# Designing a minibinder against a Flavobacterium alpha/beta hydrolase

The target is an alpha/beta hydrolase from Flavobacterium.

Target sequence: MKNLFIAFTFLFTTSLLAQTHQIVKHNGETMDVNFIKKENNIVYYTLPQSAEEKTISQYAVSQLNEKSKSASAILSEKIQLNGKSDYKKVVVLEKHQTEGLTESGIITSFYGGLKGESPLSFSDSGEKRLKENAALKESPFIVIISNNPKDLKAILYTY

Starting binder sequence: STAPEEIEINYNINLRRFQDFLAANPDLSEEELRQLTANFQEDVADMIEDVLEEAAERAAQGGQ

Predicted structure:
Amino acid sequence: MKNLFIAFTFLFTTSLLAQTHQIVKHNGETMDVNFIKKENNIVYYTLPQSAEEKTISQYAVSQLNEKSKSASAILSEKIQLNGKSDYKKVVVLEKHQTEGLTESGIITSFYGGLKGESPLSFSDSGEKRLKENAALKESPFIVIISNNPKDLKAILYTY
Amino acid sequence: STAPEEIEINYNINLRRFQDFLAANPDLSEEELRQLTANFQEDVADMIEDVLEEAAERAAQGGQ
């Protein structure tokens, strides 16, 4: 009886240490993980021998490979930027959505606005300007620090 | 108001904002200043295009 409980507990804990998936990042790195879920462009997982829930941005991940089924899922396409006209491809992220991406700098931009322009219209144009400048620097992702007449800044992220 | 008058008003607003922005951001690098100047010039060009486009649309519709 007692030995069966110990053996059963050991089998249960070793099952939790198994790796179910491989994460393939756009930067070429791979990780063997226990996949939990993906939600709101975030991949939740644990590392082998750890119960700590970790996250990686879905934008950082090229493929999620399920080992038991030899199945692959494409999680994101790699964003290619060819000048400022590609600004629409630049993705605005929240800070918590940048895990697994590389911070590559901070940019300051300018948008002058028009007489009587609404705050919403101004904000949309300021965001566009930040995306254009990010596209020129070939940075597919930004976290906006500030978007107002005196301060228009973002943190740049790459793969 | 006329298209030239509207352009002048909006240009002066944009220029004042640009000057105020530069004053609030001293010690910018040459590259940063070049980029910000390009942003300002682009704003002016876009504003002129928009004002002229709206004026042409109003003229085509019999507006003034």
């Amino acid at each position: 009886m007692k030995n069966l409980f110990i053996a059963f507990t050991f089998l249960f804990t070793t099952s939790l240490l198994a790796q179910t998936h491989q994460i393939v990042k756009h930067n070429g790195e791979t990780m063997d993980v226990n996949f939990i879920k993906k939600e709101n462009n975030i991949v939740y997982y644990t590392l082998p021998q750890s119960a700590e829930e970790k996250t990686i941005s879905q934008y950082a991940v090229s493929q999620l490979n399920e080992k038991s089924k030899s199945a692959s899922a494409i999680l994101s396409e790699k964003i290619q930027l060819n000048g400022k006209s590609d600004y629409k491809k630049v993705v605005v992220l929240e800070k918590h959505q940048t895990e697994g991406l590389t911070e590559s700098g901070i940019i300051t931009s300018f948008y002058g606005g028009l007489k009587g322009e609404s705050p919403l219209s101004f904000s949309d144009s300021g965001e566009k300007r930040l995306k254009e400048n990010a596209a020129l620097k070939e940075s597919p992702f930004i976290v906006i620090i500030s978007n107002n007449p005196k301060d228009l800044k973002a943190i740049l992220y790459t793969y | 108001s006329t298209a030239p008058e509207e352009i002048e008003i909006n240009y002066n607003i944009n220029l004042r904002r640009f000057q105020d922005f530069l004053a609030a951001n001293p010690d910018l690098s040459e590259e940063e200043l070049r980029q910000l100047t390009a942003n300002f010039q682009e704003d002016v060009a876009d504003m002129i295009e928009d004002v002229l486009e709206e004026a042409a649309e109003r003229a085509a519709q019999g507006g003034q």

All structures and binding outcomes here are computational predictions, not experimental measurements.

Round 1. Problem: What do R17P in the binder's first helix and E31Q in its second do to the starting design? Solution: The variant ranks far worse, so the start remains the reference, the best design so far. Originally, R17 hydrogen-bonds to the backbone of target G112, and E31 forms a salt bridge with target K137. The variant cannot be placed reliably on the target. Proline may disrupt the helix and glutamine removes a charge, but their effects are not separated.

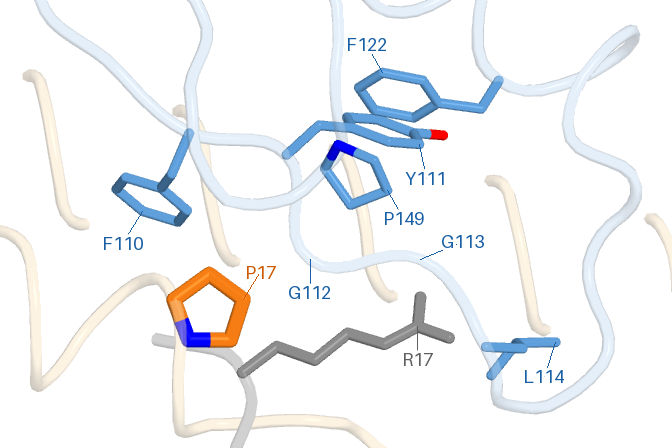
R17P near target F110 through L114, with the old side chain in gray, the new one in orange and target residues in blue. Dashes in these pictures mark polar contacts in a single prediction; the description keeps to bonds found in a majority of the models.

Round 2. Problem: How does Q35D, in helix 2, fare? Solution: Predicted affinity increases, and D35 enters the reference. Glutamine hydrogen-bonds to target N133, whereas aspartate makes a salt bridge with target K137. Elsewhere, binder F21 gains contact with target D151, and binder N25 bonds to the backbone of target K150. A negative charge plausibly suits the nearby lysine, though the more distant adjustments may also contribute.

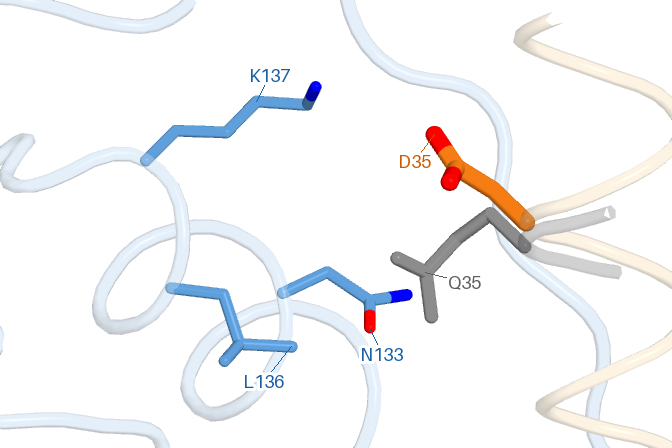
Q35D beside target N133, L136 and K137.

Round 3. Problem: What happens with R17A in helix 1 and L28A in the connecting loop? Solution: The pair is predicted to be very damaging and is dropped. A17 touches target F110 but cannot supply arginine's hydrogen bond to target G112, while A28 loses leucine's contact with target T108. The binder's contacts with target K150 and D151 also disappear. Both alanines may simply be too short for their positions.

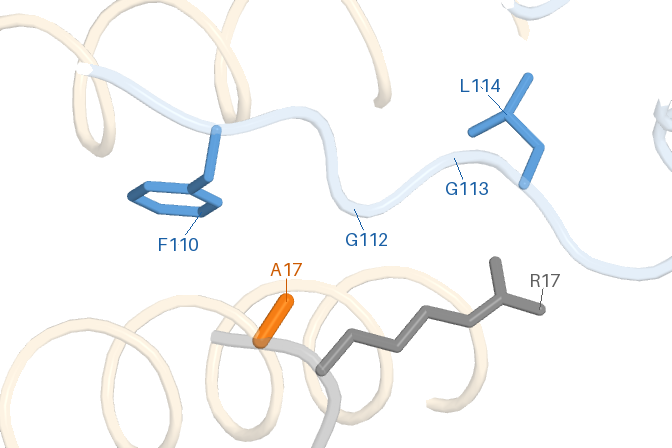
R17A with target F110, G112, G113 and L114.

Round 4. Problem: How does the binder respond to T2S near its N terminus and Q19M in helix 1? Solution: The mutations are predicted to be tolerated, ranking about the same, and the reference stays. Neither position holds a steady contact with the target before or after. The salt bridge from binder D35 to target K137 is absent in this model, which suggests that this bridge alone does not decide the ranking.

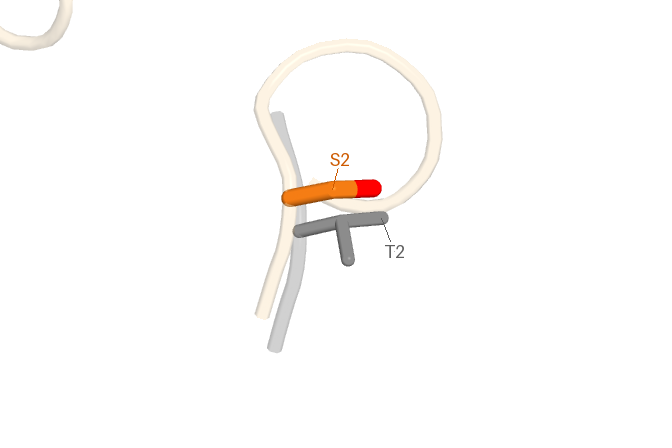
T2S, with no target residue near enough to be drawn.

Round 5. Problem: What is the effect of M47W in helix 2? Solution: Predicted affinity decreases sharply, so methionine stays. M47 rests against target L114, but with tryptophan there is no dependable model of the complex. Both side chains are hydrophobic, so the likelier difficulty is shape: a large, rigid ring may not fit where a flexible chain does.

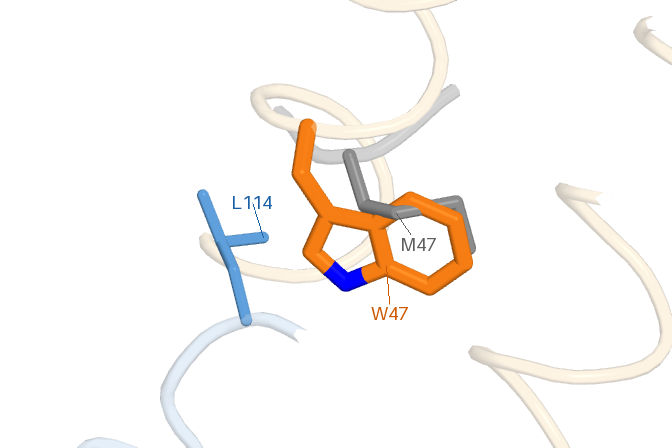
M47W beside target L114, with the variant laid onto the earlier design's pose.

Round 6. Problem: Where do D35W and M47Y, both in helix 2, leave the design? Solution: It ranks far below the reference, and neither is kept. W35 exchanges the salt bridge for packing against target I107, N133 and K137. Y47 retains methionine's contact with target L114 and adds K115. Meanwhile, the binder lets go of target K150 and D151. The bulky rings may make local contacts at the expense of the overall fit.

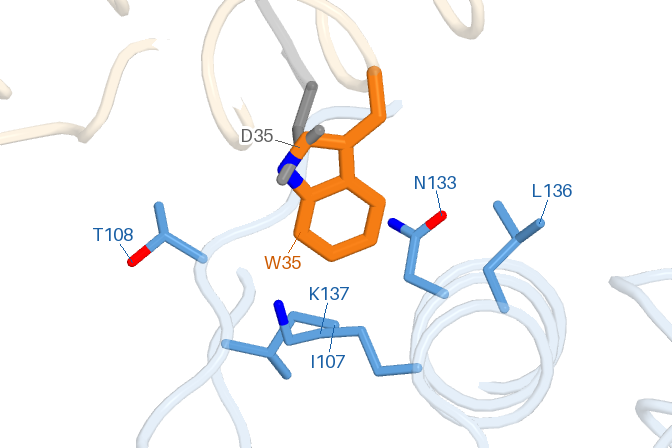
D35W among target I107, T108, N133, L136 and K137.

Round 7. Problem: What follows from F18W and F21A in helix 1? Solution: A large decrease in predicted affinity rules out the pair. W18 lies against target F110, as phenylalanine does. A21 also reaches F110 but gives up target T108, K150 and D151, and binder N39 loses its hydrogen bonds to target F110 and R129. Removing the ring at 21 is a plausible cause, although crowding by tryptophan could also matter.

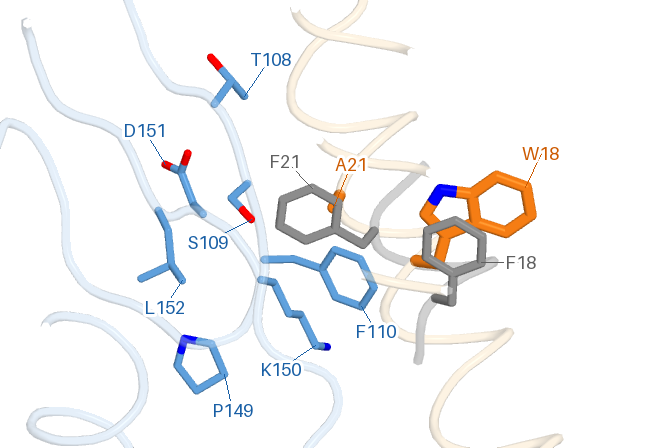
F18W and F21A near target T108 through F110 and P149 through L152.

Round 8. Problem: How does F21R perform on its own? Solution: It is predicted to be strongly damaging, and F21 remains. Arginine keeps contact with target F110, K150 and D151, trades T108 for L152, and hydrogen-bonds to the target backbone at S109 and K150. Elsewhere, binder E42 loses a salt bridge with target R129. The new bonds probably fail to repay the cost of putting a charge where an aromatic ring packs.

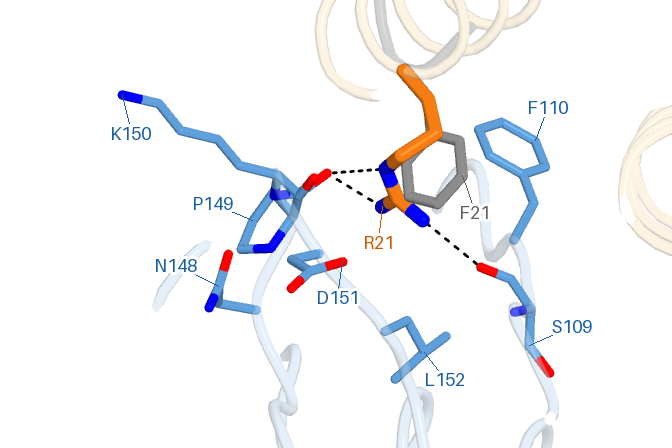
F21R with target S109, F110 and N148 through L152.

Round 9. Problem: What comes of combining F21M in helix 1 with D43L in helix 2? Solution: The combination ranks much worse and is set aside. In the reference, D43 touches target Y111, bonds to the backbone of target G112 and pairs with target R129. Leucine can make neither polar interaction, and methionine removes the ring that meets target F110. No reliable bound arrangement emerges, so either explanation remains an inference.

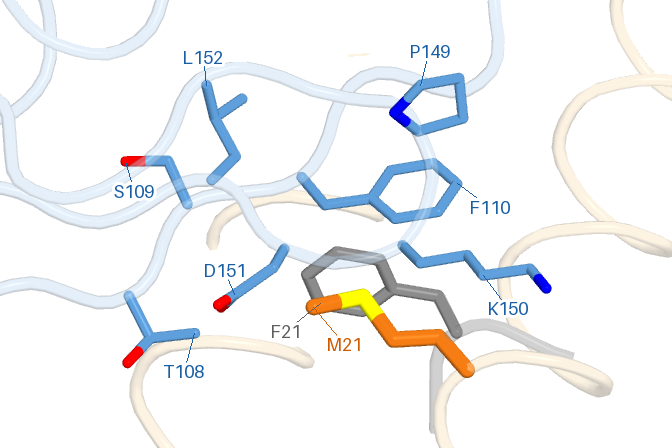
F21M near target T108, F110, K150 and D151.

Round 10. Problem: What does F40N do in helix 2? Solution: Predicted affinity falls steeply, and the reference keeps F40. Phenylalanine packs against target F110, whereas asparagine hydrogen-bonds to that residue's backbone and to target R129. The binder shifts, losing the bond from its R17 to target G112 and the contacts from its F21 to target K150 and D151. Hydrophobic packing here appears to seat the binder in a way that polar bonds do not.

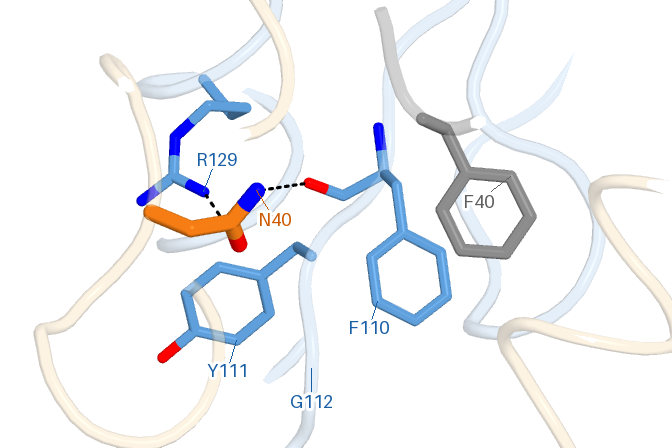
F40N with target F110, Y111, G112 and R129, the old binder laid onto the new pose.

Round 11. Problem: How do N14L in helix 1 and M47L in helix 2 compare with the reference? Solution: Together they are predicted to be advantageous, and both are carried forward. N14 only grazes the target loop, while L14 settles against target G112. L47 loses methionine's steady contact with target L114. Binder R17 gains packing against target G112 and a salt bridge with target E117. Glycine leaves the backbone accessible, which may suit leucine at 14, but neither mutation is tested alone.

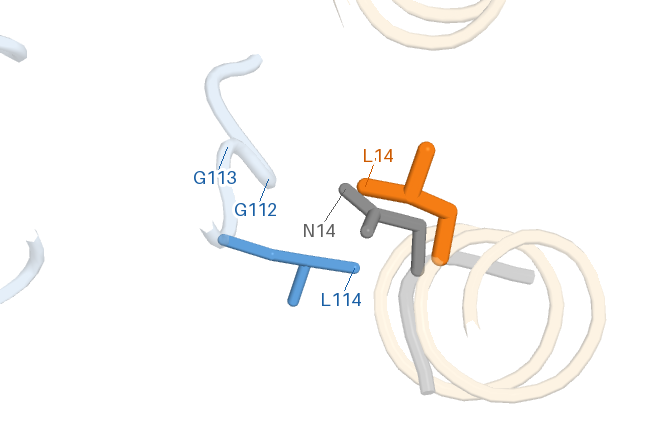
N14L beside target G112, G113 and L114.

Round 12. Problem: What is the result of I13V in helix 1 with L36E in helix 2? Solution: The variant ranks worse and is not kept. V13 loses isoleucine's contact with target L114. L36 lies across target T108, S109 and F110, while E36 packs only against S109 and hydrogen-bonds to target N133 and the F110 backbone. Partly burying a carboxylate may be costly, though the shorter residue at 13 could share the blame.

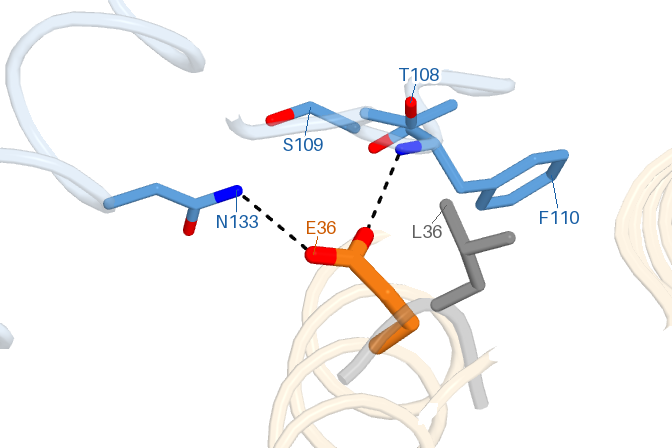
L36E with target T108, S109, F110 and N133.

Round 13. Problem: What happens when R17P in helix 1 accompanies N39I in helix 2? Solution: The prediction is severely damaging, leaving the reference unchanged. R17 normally bonds to the backbone of target G112 and G113, and N39 hydrogen-bonds with target F110, R129 and N133. Neither replacement has a side chain capable of such bonds. As in round 1, a design carrying P17 yields no trustworthy complex, so the cost of isoleucine itself is unknown.

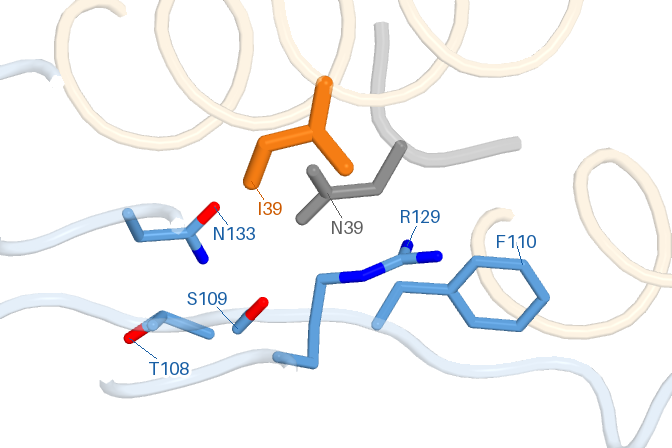
N39I near target F110, R129 and N133.

Round 14. Problem: How do I13L in helix 1 and D43N in helix 2 affect the ranking? Solution: It stays about level, and the reference is retained. L13 has no steady hold on target L114, which isoleucine contacts. N43 gives up the salt bridge with target R129, but keeps the backbone bond to target G112, adds one to G113 and touches Y111. Hydrogen bonding to this loop may matter more at 43 than charge does.

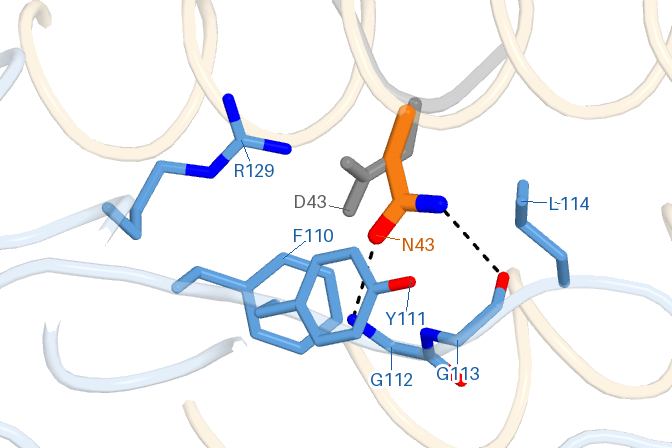
D43N with target F110 through L114 and R129.

Round 15. Problem: What do L36H and E54P, both in helix 2, bring? Solution: Predicted affinity decreases greatly, and both are discarded. H36 covers the same target residues as leucine and adds backbone bonds to target T108 and F110, but binder N39 loses its bonds to target F110 and R129. Position 54 has no steady target contact in either form. Histidine may disturb its neighbor, proline may distort the helix, or both.

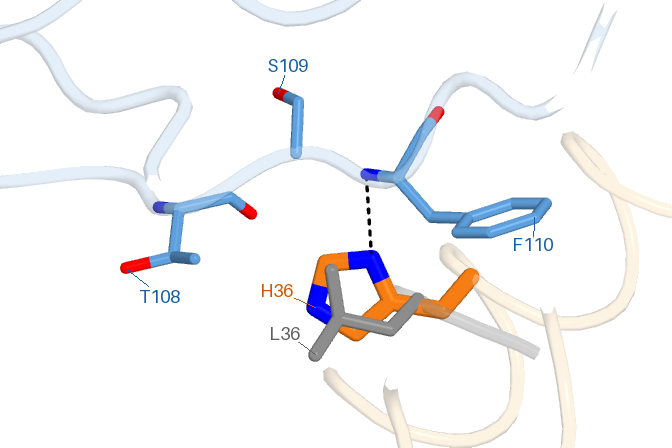
L36H beside target T108, S109 and F110.

Round 16. Problem: How does the design fare with L36V and L47M in helix 2? Solution: It ranks better and becomes the reference. V36 preserves leucine's packing against target T108, S109 and F110. The restored M47 just brushes target L114, where L47 has no steady contact. Binder L14, A24 and E32 gain packing against target G113, K150 and T108, respectively. The smaller valine may let the helices settle closer, although its effect is not separated from methionine's.

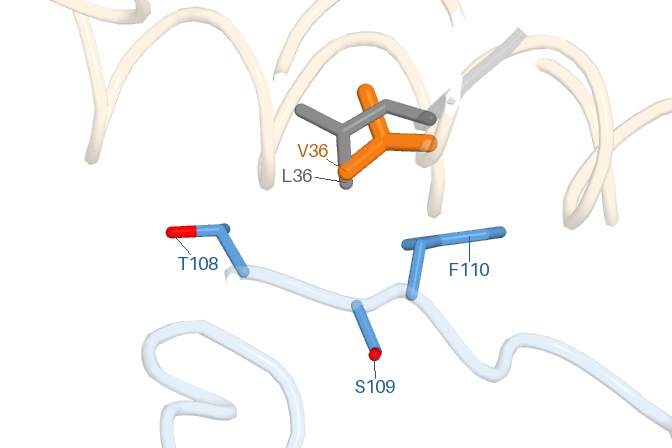
L36V beside target T108, S109 and F110.

Round 17. Problem: What changes with E32Q and D35H in helix 2? Solution: The pair is predicted to be highly damaging and is not adopted. E32 hydrogen-bonds to target T108, whereas Q32 touches target I106 instead. H35 loses aspartate's salt bridge with target K137 and finds no steady partner. The binder also shifts, rearranging the contacts of its L14 and R17. Together, the two acidic side chains may help position helix 2.

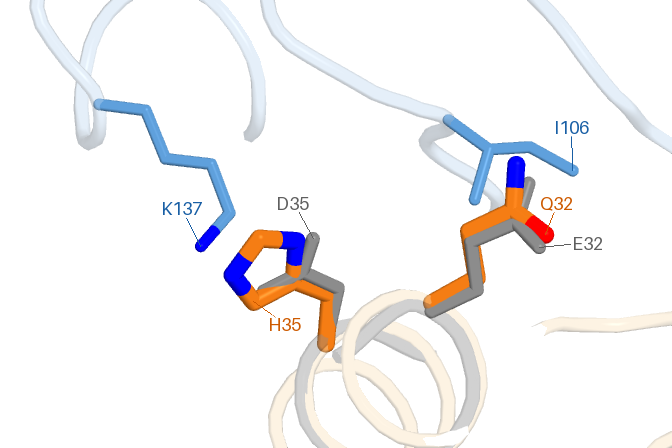
E32Q and D35H with target I106 and K137, the old binder laid onto the new pose.

The best design overall comes from round 16. It differs from the start by N14L, Q35D and L36V, ranks far better, and has a confidently predicted interface.

Final binder sequence: STAPEEIEINYNILLRRFQDFLAANPDLSEEELRDVTANFQEDVADMIEDVLEEAAERAAQGGQ

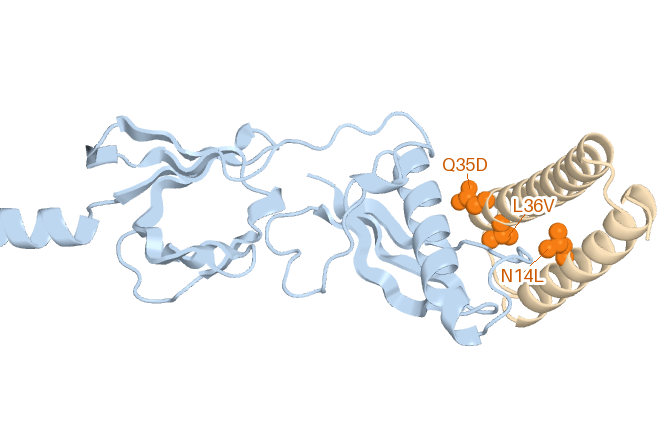
The final complex, with the target in pale blue, the binder in pale orange and the side chains of N14L, Q35D and L36V as orange spheres.

The predictions favor a binder that surrounds target F110 with hydrophobic side chains: phenylalanines at 18, 21 and 40, and a compact residue such as valine at 36. The evidence is clearest at 21 and 40, where single polar replacements rank far worse despite making new hydrogen bonds. Along target G112 to L114, the best design places nonpolar I13 and L14, with a flexible methionine nearby at 47.

Around this core, the favored polar groups are binder R17 and aspartate or asparagine at 43 for the target loop's backbone, and binder N39 for target F110, R129 and N133. Acidic residues at binder 31 and 35 face target K137, while binder E32 bonds to target T108. Among these polar choices, only aspartate at 35 is tested by a single mutation.

The predictions argue against prolines within the helices, bulky aromatic rings at 47, polar groups in the patch around target F110, and removing the negative charges at 32 and 35 together.